# Reshaping a minibinder interface against a Nocardia putative DNA processing protein

The starting design is a 91-residue minibinder whose strands and connecting loops lie across a loop-rich surface of a putative DNA processing protein from Nocardia. All structures and outcomes here are computed predictions, untested by experiment.

Target: MGDPGPRRPLLSRCGRYPARRSGPRRGRRHPRPRHSRLSGARRSRPRRRRPHRCPADHPRGPRVARRLTEFEDPGTNRFGPVALWARGAGPLDTLAHRGVAVVGARACTEHGYTATRDLAETAAGQGWTIVTGGAYGIDTAAVEGALAVDGSAVVVTAGGLRHAYPATNGDIFEQITRRGLLVSEYPPSDRPTRDRFLHRNRIVAALGAGMVVPEAGIRSGTLNAVDWANRLNRPVSALPTPTPTAPAWAGCAAMVDNGHAQLATDTGQLLAALATAG

Starting binder: MSDDKYYLEDKLPYEKDGKTVLQVDVILDGKKYELLDKDGAIKYLEMLGNILKIKYNDGTEIIVDRSKFKTDEEFVEEVKKQMEEYKKKRR

Folding the sequences together gives this model.
């Protein structure tokens, strides 16, 4: 039977993954955790972590990714996800441990597209997980960059996993599931809405150690994702452009000018700074 | 710069008839004209100066130069025409 959607939410049923254990590594269901708005596997820093992604003393459902527990702070408390549906190769906590969020314009320029692919290729080649929304433009370029080096990506969708958007990313999304995850706050059959595209940005921002914005216009929905990154104290970097006065980059210019982002002149230095901040 | 008069604004996607629709507004000297992609075939699109370019996932490009038209409406109609012609060629 073709699976039209994910098996279970990461936390509520736990068995998502392969298994429950789902969870993450091979499977898992009793979502339990309490009524926390946060869900997902917790990152303890072991990845080298003993294969007990969960200690063997009890069967356990997936754990909340550590970066998602930051929604428990007073300023963000009511915005954490209750549960996440997932499809692919987890666990989410391990992937997000070295996550870098990449967001940007859907109507991006060719330069922005290429610069994003190059950034993502470099980051994924160094073992970073690319975290993005999977939309047209910048998001797609980031995923392509990760896949080009057989790296990992986490795509946070605005609708249920049965209805991946954009439709032409279906093949790319399947490739992601081999070494990464598609995740959604919404049941598999739910379709995206405009509000959900914005709301999902908080999870993208949370799952990265920092956020990179290669290109964004002044009224771009990408600025919503930047606002979430700032609220969550994630560093935000814009990439330079040969056309800094063009409207396609105007949102990046504004966020650098107002201190919401810094201009990153070197991808290696950007990634090194994220590794030490993390 | 004078080229700031012509640019694109991407809008949040929305649902229509069971499909998620990409909407991009073409801004020409303050007037808005919408382009829609229901098929999900567009890889990226840009407007730099007078040149609107659409790149499709299969490598096809549409390039339309605003300066070759008397009016903004004629320019947008040509863009839409070429997008429609692309759709017909896709089977």
């Amino acid at each position: 039977m073709g699976d039209p959607g994910p098996r279970r939410p990461l936390l509520s049923r736990c068995g998502r993954y392969p298994a429950r254990r789902s969870g993450p590594r091979r499977g898992r269901r009793h979502p339990r955790p309490r009524h926390s708005r946060l869900s997902g596997a917790r990152r303890s820093r072991p990845r080298r972590r003993r294969p007990h992604r969960c200690p063997a003393d009890h069967p356990r459902g997936p754990r909340v990714a550590r970066r998602l527990t930051e929604f428990e702070d007073p300023g963000t408390n009511r915005f954490g996800p209750v549960a996440l549906w997932a499809r692919g190769a987890g666990p989410l906590d391990t992937l997000a441990h070295r996550g870098v969020a990449v967001v940007g314009a859907r109507a991006c320029t060719e330069h922005g597209y290429t610069a994003t692919r190059d950034l993502a290729e470099t980051a994924a080649g160094q073992g970073w997980t690319i975290v993005t929304g999977g939309a047209y433009g910048i998001d797609t370029a980031a995923v392509e960059g990760a896949l080009a080096v057989d790296g990992s990506a986490v795509v946070v969708t605005a609708g249920g996993l049965r209805h991946a958007y954009p439709a032409t990313n279906g093949d790319i999304f399947e490739q992601i599931t081999r070494r990464g995850l598609l995740v959604s706050e919404y049941p598999p059959s739910d379709r995206p809405t405009r509000d959900r595209f914005l709301h999902r940005n908080r999870i993208v921002a949370a799952l990265g150690a920092g956020m990179v914005v290669p290109e964004a216009g002044i009224r771009s929905g990408t600025l919503n994702a930047v606002d979430w990154a700032n609220r969550l104290n994630r560093p935000v970097s814009a990439l330079p452009t040969p056309t800094p006065t063009a409207p396609a980059w105007a949102g990046c210019a504004a966020m650098v000018d107002n201190g919401h982002a810094q201009l990153a002149t070197d991808t290696g230095q950007l990634l090194a700074a994220l590794a030490t901040a993390g | 710069m004078s080229d700031d008069k012509y640019y694109l604004e991407d809008k949040l996607p929305y649902e229509k008839d069971g499909k998620t629709v990409l909407q991009v507004d073409v801004i020409l000297d303050g007037k808005k004209y919408e382009l829609l992609d229901k098929d999900g075939a567009i890889k990226y699109l840009e407007m730099l100066g007078n040149i609107l370019k659409i790149k499709y996932n299969d490598g096809t490009e549409i390039i339309v130069d605003r300066s070759k038209f008397k009016t903004d409406e004629e320019f947008v109609e040509e863009v839409k025409k070429q997008m429609e012609e692309y759709k017909k060629k896709r089977r």

Binder strand 5 runs along target residues Ala107 to Glu110, and binder Asp10 forms a salt bridge with target Arg106. Binder Leu12, Pro13, Thr20 and Leu22 cover a largely hydrophobic area that includes the target's Tyr136, Tyr165, Phe197 and Leu198. Each variant is compared with the best design so far, called the parent sequence.

## The Pro13 loop and surrounding contacts

P13E/E15K/G40L/Y44F alters binder residues that touch, respectively, target Arg106, Tyr165 and Phe197; Arg191; Thr168; and Cys108, Glu110 and Tyr113. The predicted effect on affinity is strongly detrimental. No reliable pose emerges. Charge beside the aromatic rings and a broken salt bridge to target Arg191 are plausible causes, but cannot be separated.

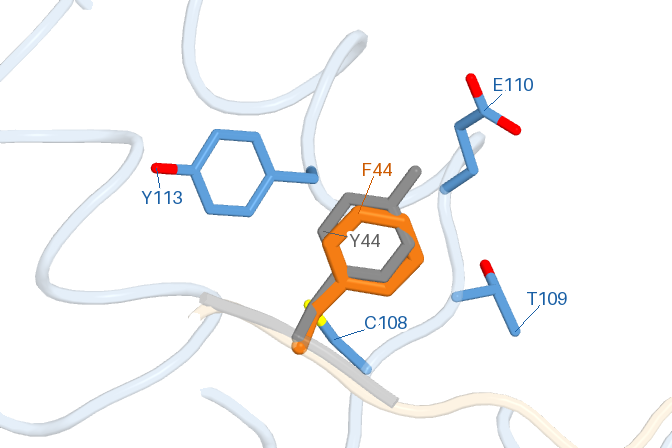
Y44F laid onto the parent's pose near target Cys108 to Glu110 and Tyr113, with the old side chain gray, the new one orange and target residues blue. Only one of the repeated predictions is pictured each time, with dashes for its possible hydrogen bonds; the text goes by what most predictions agree on, which may be fewer bonds.

In Y7L/L12M, the binder's old tyrosine rests against target Pro247, and its old leucine against target Arg194 and Leu198. Modelled binding trails that of the parent sequence. The variant's placement is too uncertain for contacts to explain why.

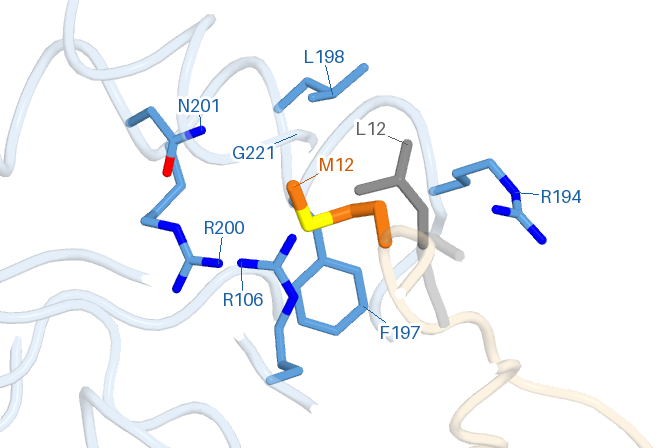
L12M among target residues including Arg106, Arg194, Phe197 and Leu198.

D10E/L22I lengthens the acid paired with target Arg106 and reshapes a leucine touching target Arg106 and Tyr136. Swapped into the parent sequence, it leaves predicted binding about the same and is not kept. Binder Glu10 retains the salt bridge and hydrogen-bonds to target Ser220, while binder Ile22 trades target Arg106 for Tyr165. Similar chemistry apparently does a similar job.

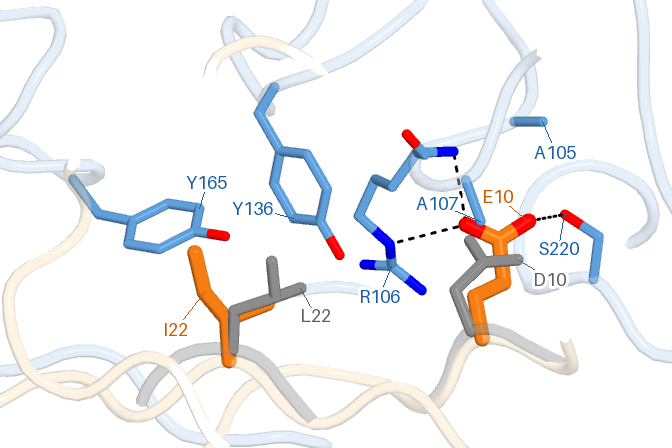
D10E/L22I with target Arg106, Tyr136, Tyr165 and Ser220.

## Strand 5 and the loop before it

A41L enlarges an alanine that only grazes target Thr168. The prediction is parity, so the parent sequence stays. Binder Leu41 finds no lasting partner, which probably leaves its extra hydrophobic surface unused.

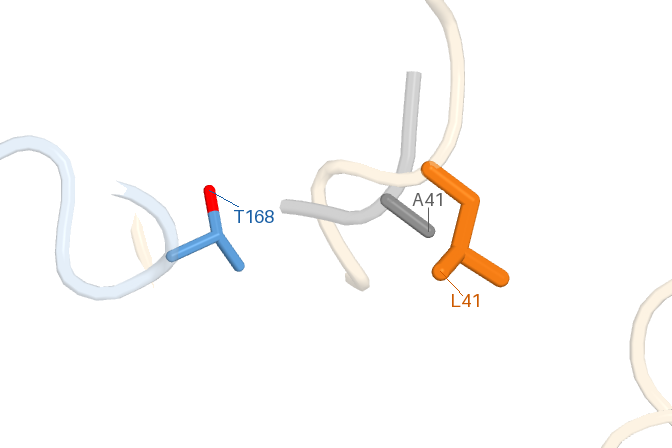
A41L near target Thr168.

Y44F/L45I removes a hydroxyl from the ring lying against target Cys108, Glu110 and Tyr113, and changes the leucine on target Ala107. The expected effect on affinity is beneficial, and this becomes the parent sequence. Binder Phe44 lies along target Cys108 to Glu110, while binder Ile45 adds a backbone-to-backbone hydrogen bond with target Cys108. Beta-branched residues favor extended backbones, so isoleucine may steady this pairing, although either replacement could be responsible.

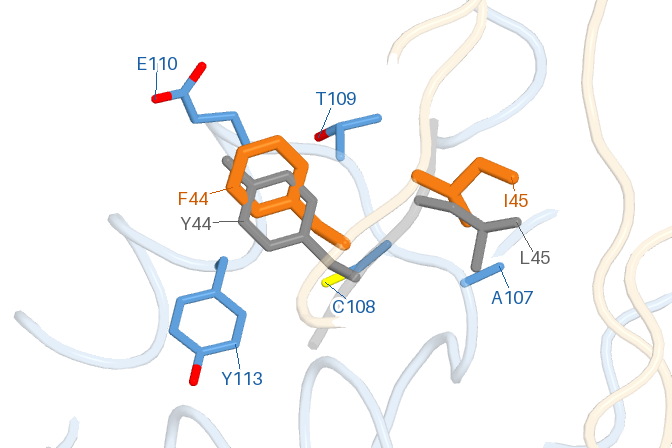
Y44F/L45I beside target Ala107 to Glu110 and Tyr113.

## Strand 3 and the target's aromatic patch

K19Q/L22Y/D37N/K38S replaces the leucine against target Arg106 and Tyr136, plus three residues without stable target contacts. Predicted binding surpasses that of the parent sequence, and all four are carried forward. Binder Tyr22 meets target Tyr136 and Pro166, binder Asn37 also reaches that tyrosine, and binder Asp39 gains a backbone pairing with target Thr168. Binder Gln19 and Ser38 make little or no contact. A broad ring and a neutral amide may suit this aromatic surface, outweighing contacts lost at target Arg194 and Tyr165.

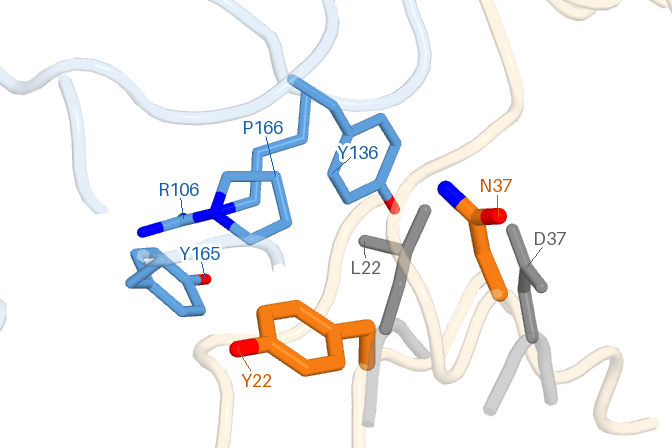
L22Y/D37N with target Arg106, Tyr136, Tyr165 and Pro166.

T20V exchanges a hydroxyl for a methyl on a side chain now touching only target Phe197. The change boosts modelled binding and joins the parent sequence. Binder Val20 contacts target Tyr165, Pro192 and Phe197, and binder Leu12 also reaches that phenylalanine. Valine has nearly threonine's shape, so the likely benefit is a fully nonpolar group among nonpolar rings, with no hydroxyl to strip of water.

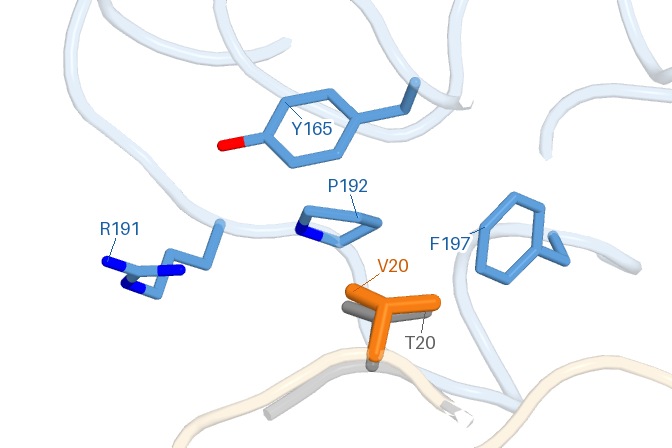
T20V among target Tyr165, Arg191, Pro192 and Phe197.

Y22L puts leucine back where the binder's ring spans target Tyr136 and Pro166. The result is a large predicted loss of affinity. Binder Leu22 touches target Arg106 and Tyr136 but misses Pro166, and binder Asn37 loses its contact as Asp39 loses its backbone pairing. This single replacement shows that the tyrosine matters, perhaps because it also positions the neighboring loop.

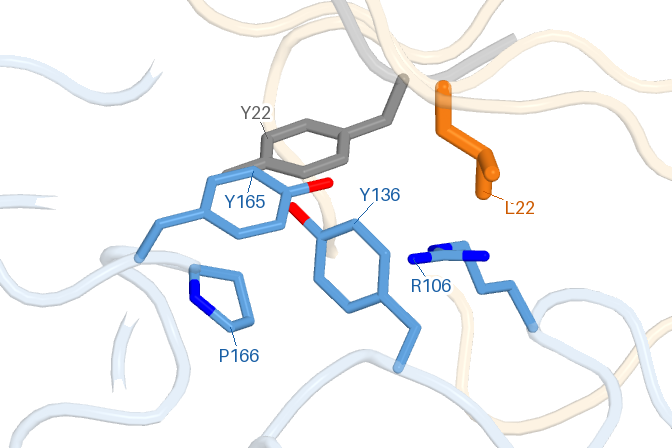
Y22L with target Arg106, Tyr136, Tyr165 and Pro166.

## Strand 1 and the flanking loops

D4N/D10L/L12F/E15P changes binder residues contacting, respectively, target Pro247; Ala105 to Ala107; Arg194, Phe197 and Leu198; and Thr193 and Arg194. The computed effect on affinity is severely detrimental. There is no dependable pose to inspect, but leucine and proline cannot reproduce the hydrogen bonds that the binder's Asp10 and Glu15 side chains make to the target backbone, which may contribute.

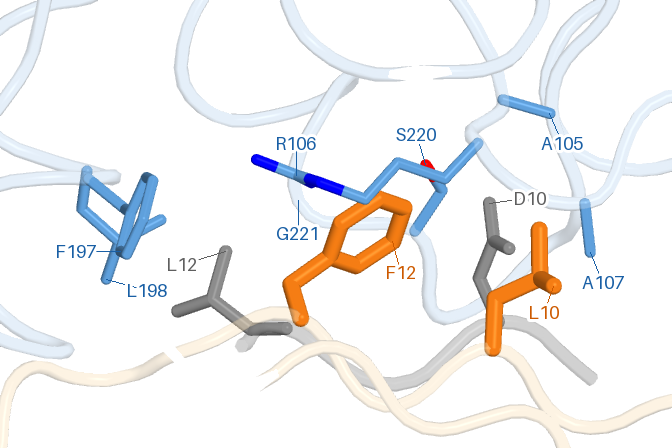
D10L/L12F laid onto the parent's pose near target Ala105 to Ala107, Phe197 and Leu198.

I42L moves the branch point of a side chain resting on target Tyr136. Predicted binding falls far behind that of the parent sequence. Binder Leu42 has no persistent contact, binder Asn37 leaves target Tyr136, and binder Tyr22 shifts from target Pro166 toward Arg106 and Ala107. Since the two residues are isomers, shape seems to matter here beyond hydrophobicity.

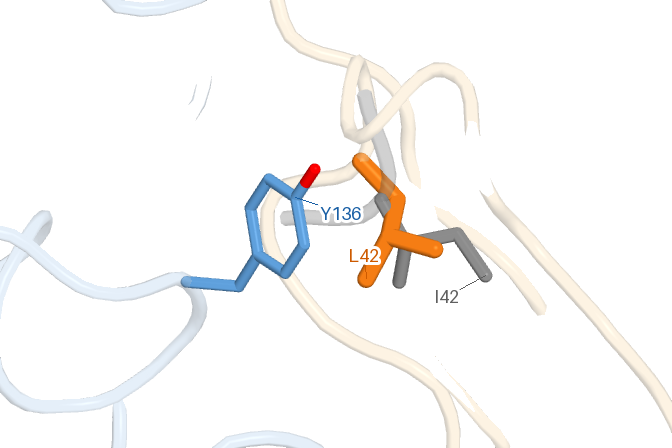
I42L beside target Tyr136.

L12Y/P13F/A41H/K43M puts aromatics in the loop covering target Arg106, Arg194, Phe197 and Leu198, and alters residues beside target Thr168 and Tyr113. Together these sharply impair modelled binding. Binder Tyr12 hydrogen-bonds to target Arg106, but binder Phe13 only brushes target Arg194, while binder His41 and Met43 keep their predecessors' contacts. Bulky rings and the loss of proline's rigidity may spoil the loop's fit.

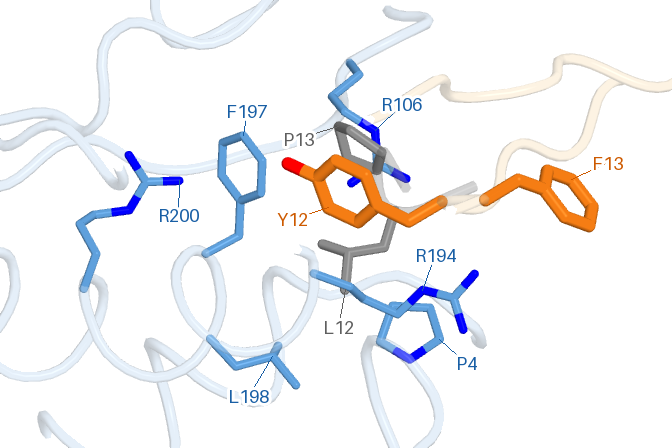
L12Y/P13F with target Arg106, Arg194, Phe197 and Leu198.

E15L/Q23R/K43T/R90K replaces the glutamate bonded to target Arg194's backbone, the lysine on target Tyr113, and residues skimming target Tyr136 and Thr168. The variant shows a predicted affinity loss. Binder Leu15 touches target Arg191 but lacks the hydrogen bond, and binder Arg23 brings positive charge near target Arg194. Either could be costly, whereas binder Thr43 still reaches target Tyr113.

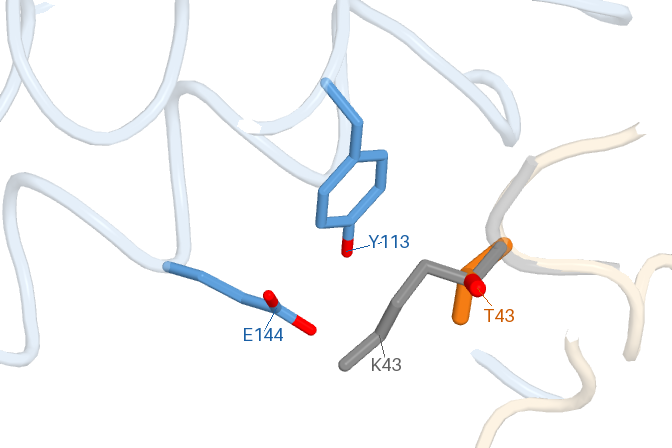
K43T near target Tyr113 and Glu144.

## Around target Tyr136, Tyr165 and Thr168

V20T/N37D restores starting residues where valine meets target Tyr165, Pro192 and Phe197, and asparagine meets target Tyr136. The expected effect on affinity is highly detrimental. Binder Thr20 retains only target Phe197, binder Asp37 disengages, and the backbone pairing with target Thr168 disappears. Added polarity probably suits this patch poorly.

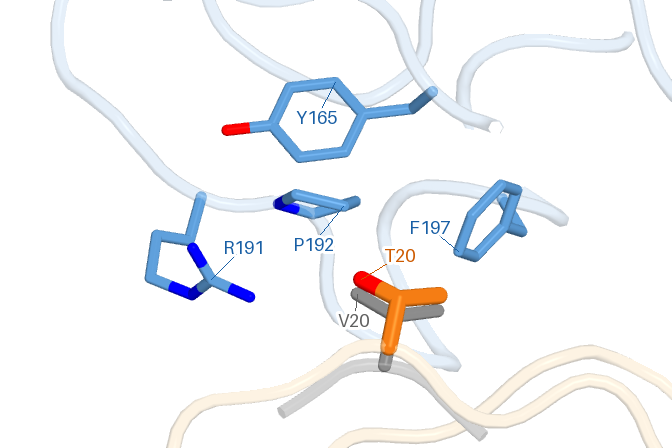
V20T among target Tyr165, Arg191, Pro192 and Phe197.

Y7N/E15K/V24A/D39F changes residues touching, respectively, target Pro247; Thr193 and Arg194; Ala107; and Thr168. Computed binding lags far behind that of the parent sequence. The binder adopts a different pose, with its Phe39 on target Cys54, its Ala24 grazing target Trp85, and its Asn7 and Lys15 unengaged. Disturbing several separate anchors likely undermines the original arrangement.

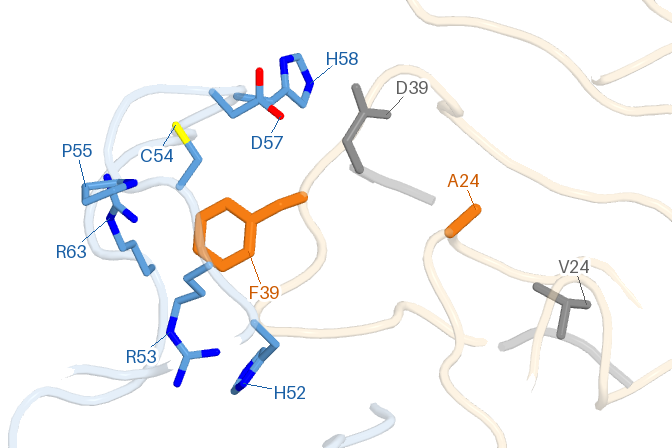
V24A/D39F, with the parent laid onto the new pose, near target His52 to Pro55.

Y22I/G40Q replaces the ring on target Tyr136 and Pro166, and a glycine lightly touching both and target Thr168. In the parent sequence, the pair greatly weakens predicted binding. Binder Ile22 meets target Tyr136 and Tyr165 but misses Pro166, while binder Gln40 hydrogen-bonds through its backbone to target Thr168. As with Y22L, losing the ring is a plausible cause, though losing glycine's flexibility may add to it.

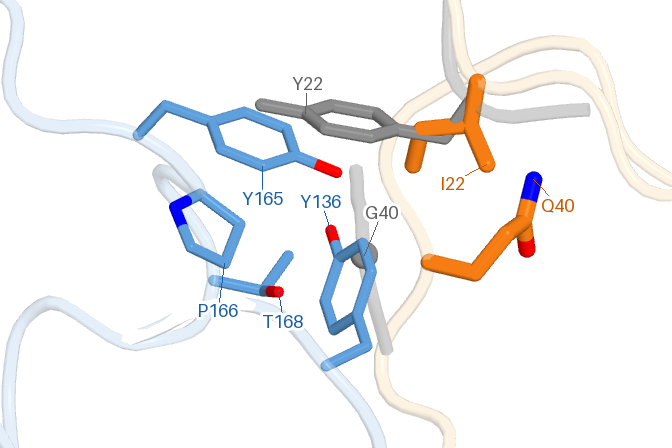
Y22I/G40Q with target Tyr136, Tyr165, Pro166 and Thr168.

N37D/S38L turns the amide against target Tyr136 into an acid and enlarges a serine with no regular partner. A large affinity loss is predicted. Binder Asp37 hydrogen-bonds to target Tyr136 and binder Leu38 stays unengaged, but binder Tyr22 leaves target Pro166 and the backbone pairing with target Thr168 breaks. The new bond apparently cannot repay that disruption.

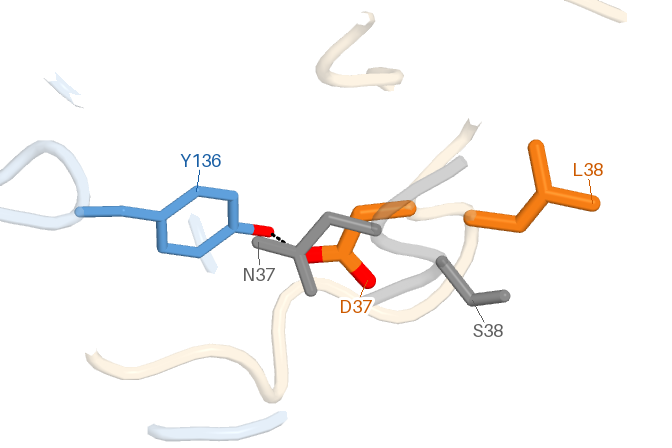
N37D/S38L beside target Tyr136.

## Strand 5 at target Tyr113

A41H/F44L alters the alanine near target Thr168 and the ring covering target Cys108 to Glu110 and Tyr113. The modelled effect on affinity is strongly detrimental. Binder His41 makes no stable contact, and binder Leu44 reaches only target Glu110. Because binder position 41 tolerates leucine in an earlier parent, the missing ring is the likelier cause, although histidine is not tested alone.

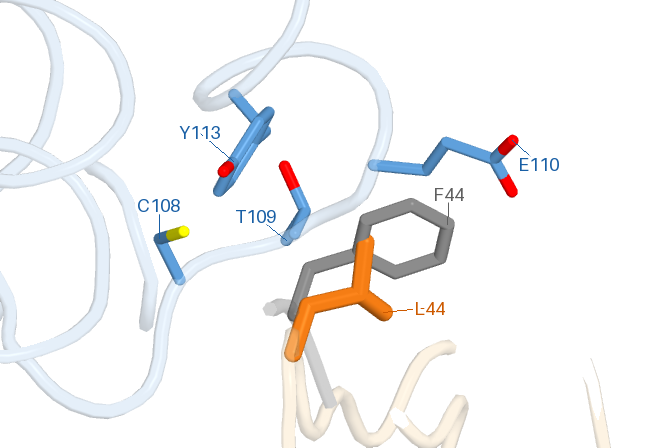
F44L with target Cys108, Thr109, Glu110 and Tyr113.

## The whole interface

The best design carries K19Q/T20V/L22Y/D37N/K38S/Y44F/L45I. It is predicted to bind far better than the start, with a confidently modelled interface.

Final binder: MSDDKYYLEDKLPYEKDGQVVYQVDVILDGKKYELLNSDGAIKFIEMLGNILKIKYNDGTEIIVDRSKFKTDEEFVEEVKKQMEEYKKKRR

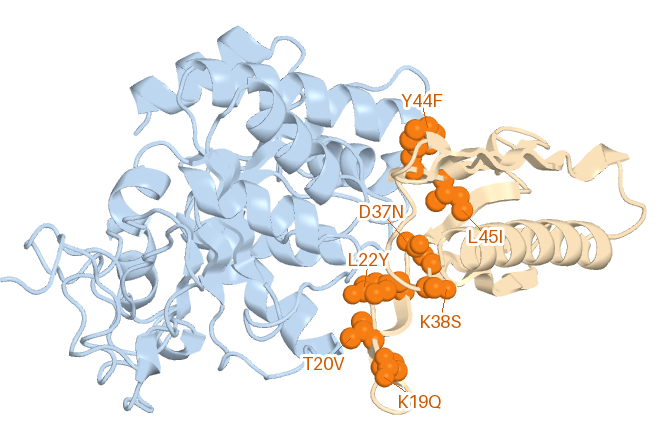
The final complex, with the target pale blue, the binder pale orange and side chains that differ from the start as orange spheres.

The predictions favor close-fitting, uncharged cover for the target's aromatic patch: binder Val20 against target Tyr165, Pro192 and Phe197, binder Tyr22 across target Tyr136 and Pro166, and binder Ile42 on target Tyr136. Single replacements support each of these.

Combined replacements suggest keeping an aromatic ring at binder position 44, isoleucine at 45 for pairing with target Cys108, and a neutral amide at 37. They also favor the binder's compact Leu12 and Pro13, with acids at 10 and 15 to accept hydrogen bonds from the target backbone.

In the binder, the predictions argue against a hydroxyl at 20, aliphatic residues at 22 and leucine at 42. Less certainly, they disfavor leucine at 44, an acid at 37, bulky rings at 12 and 13, and positive charge near target Arg191 or Arg194.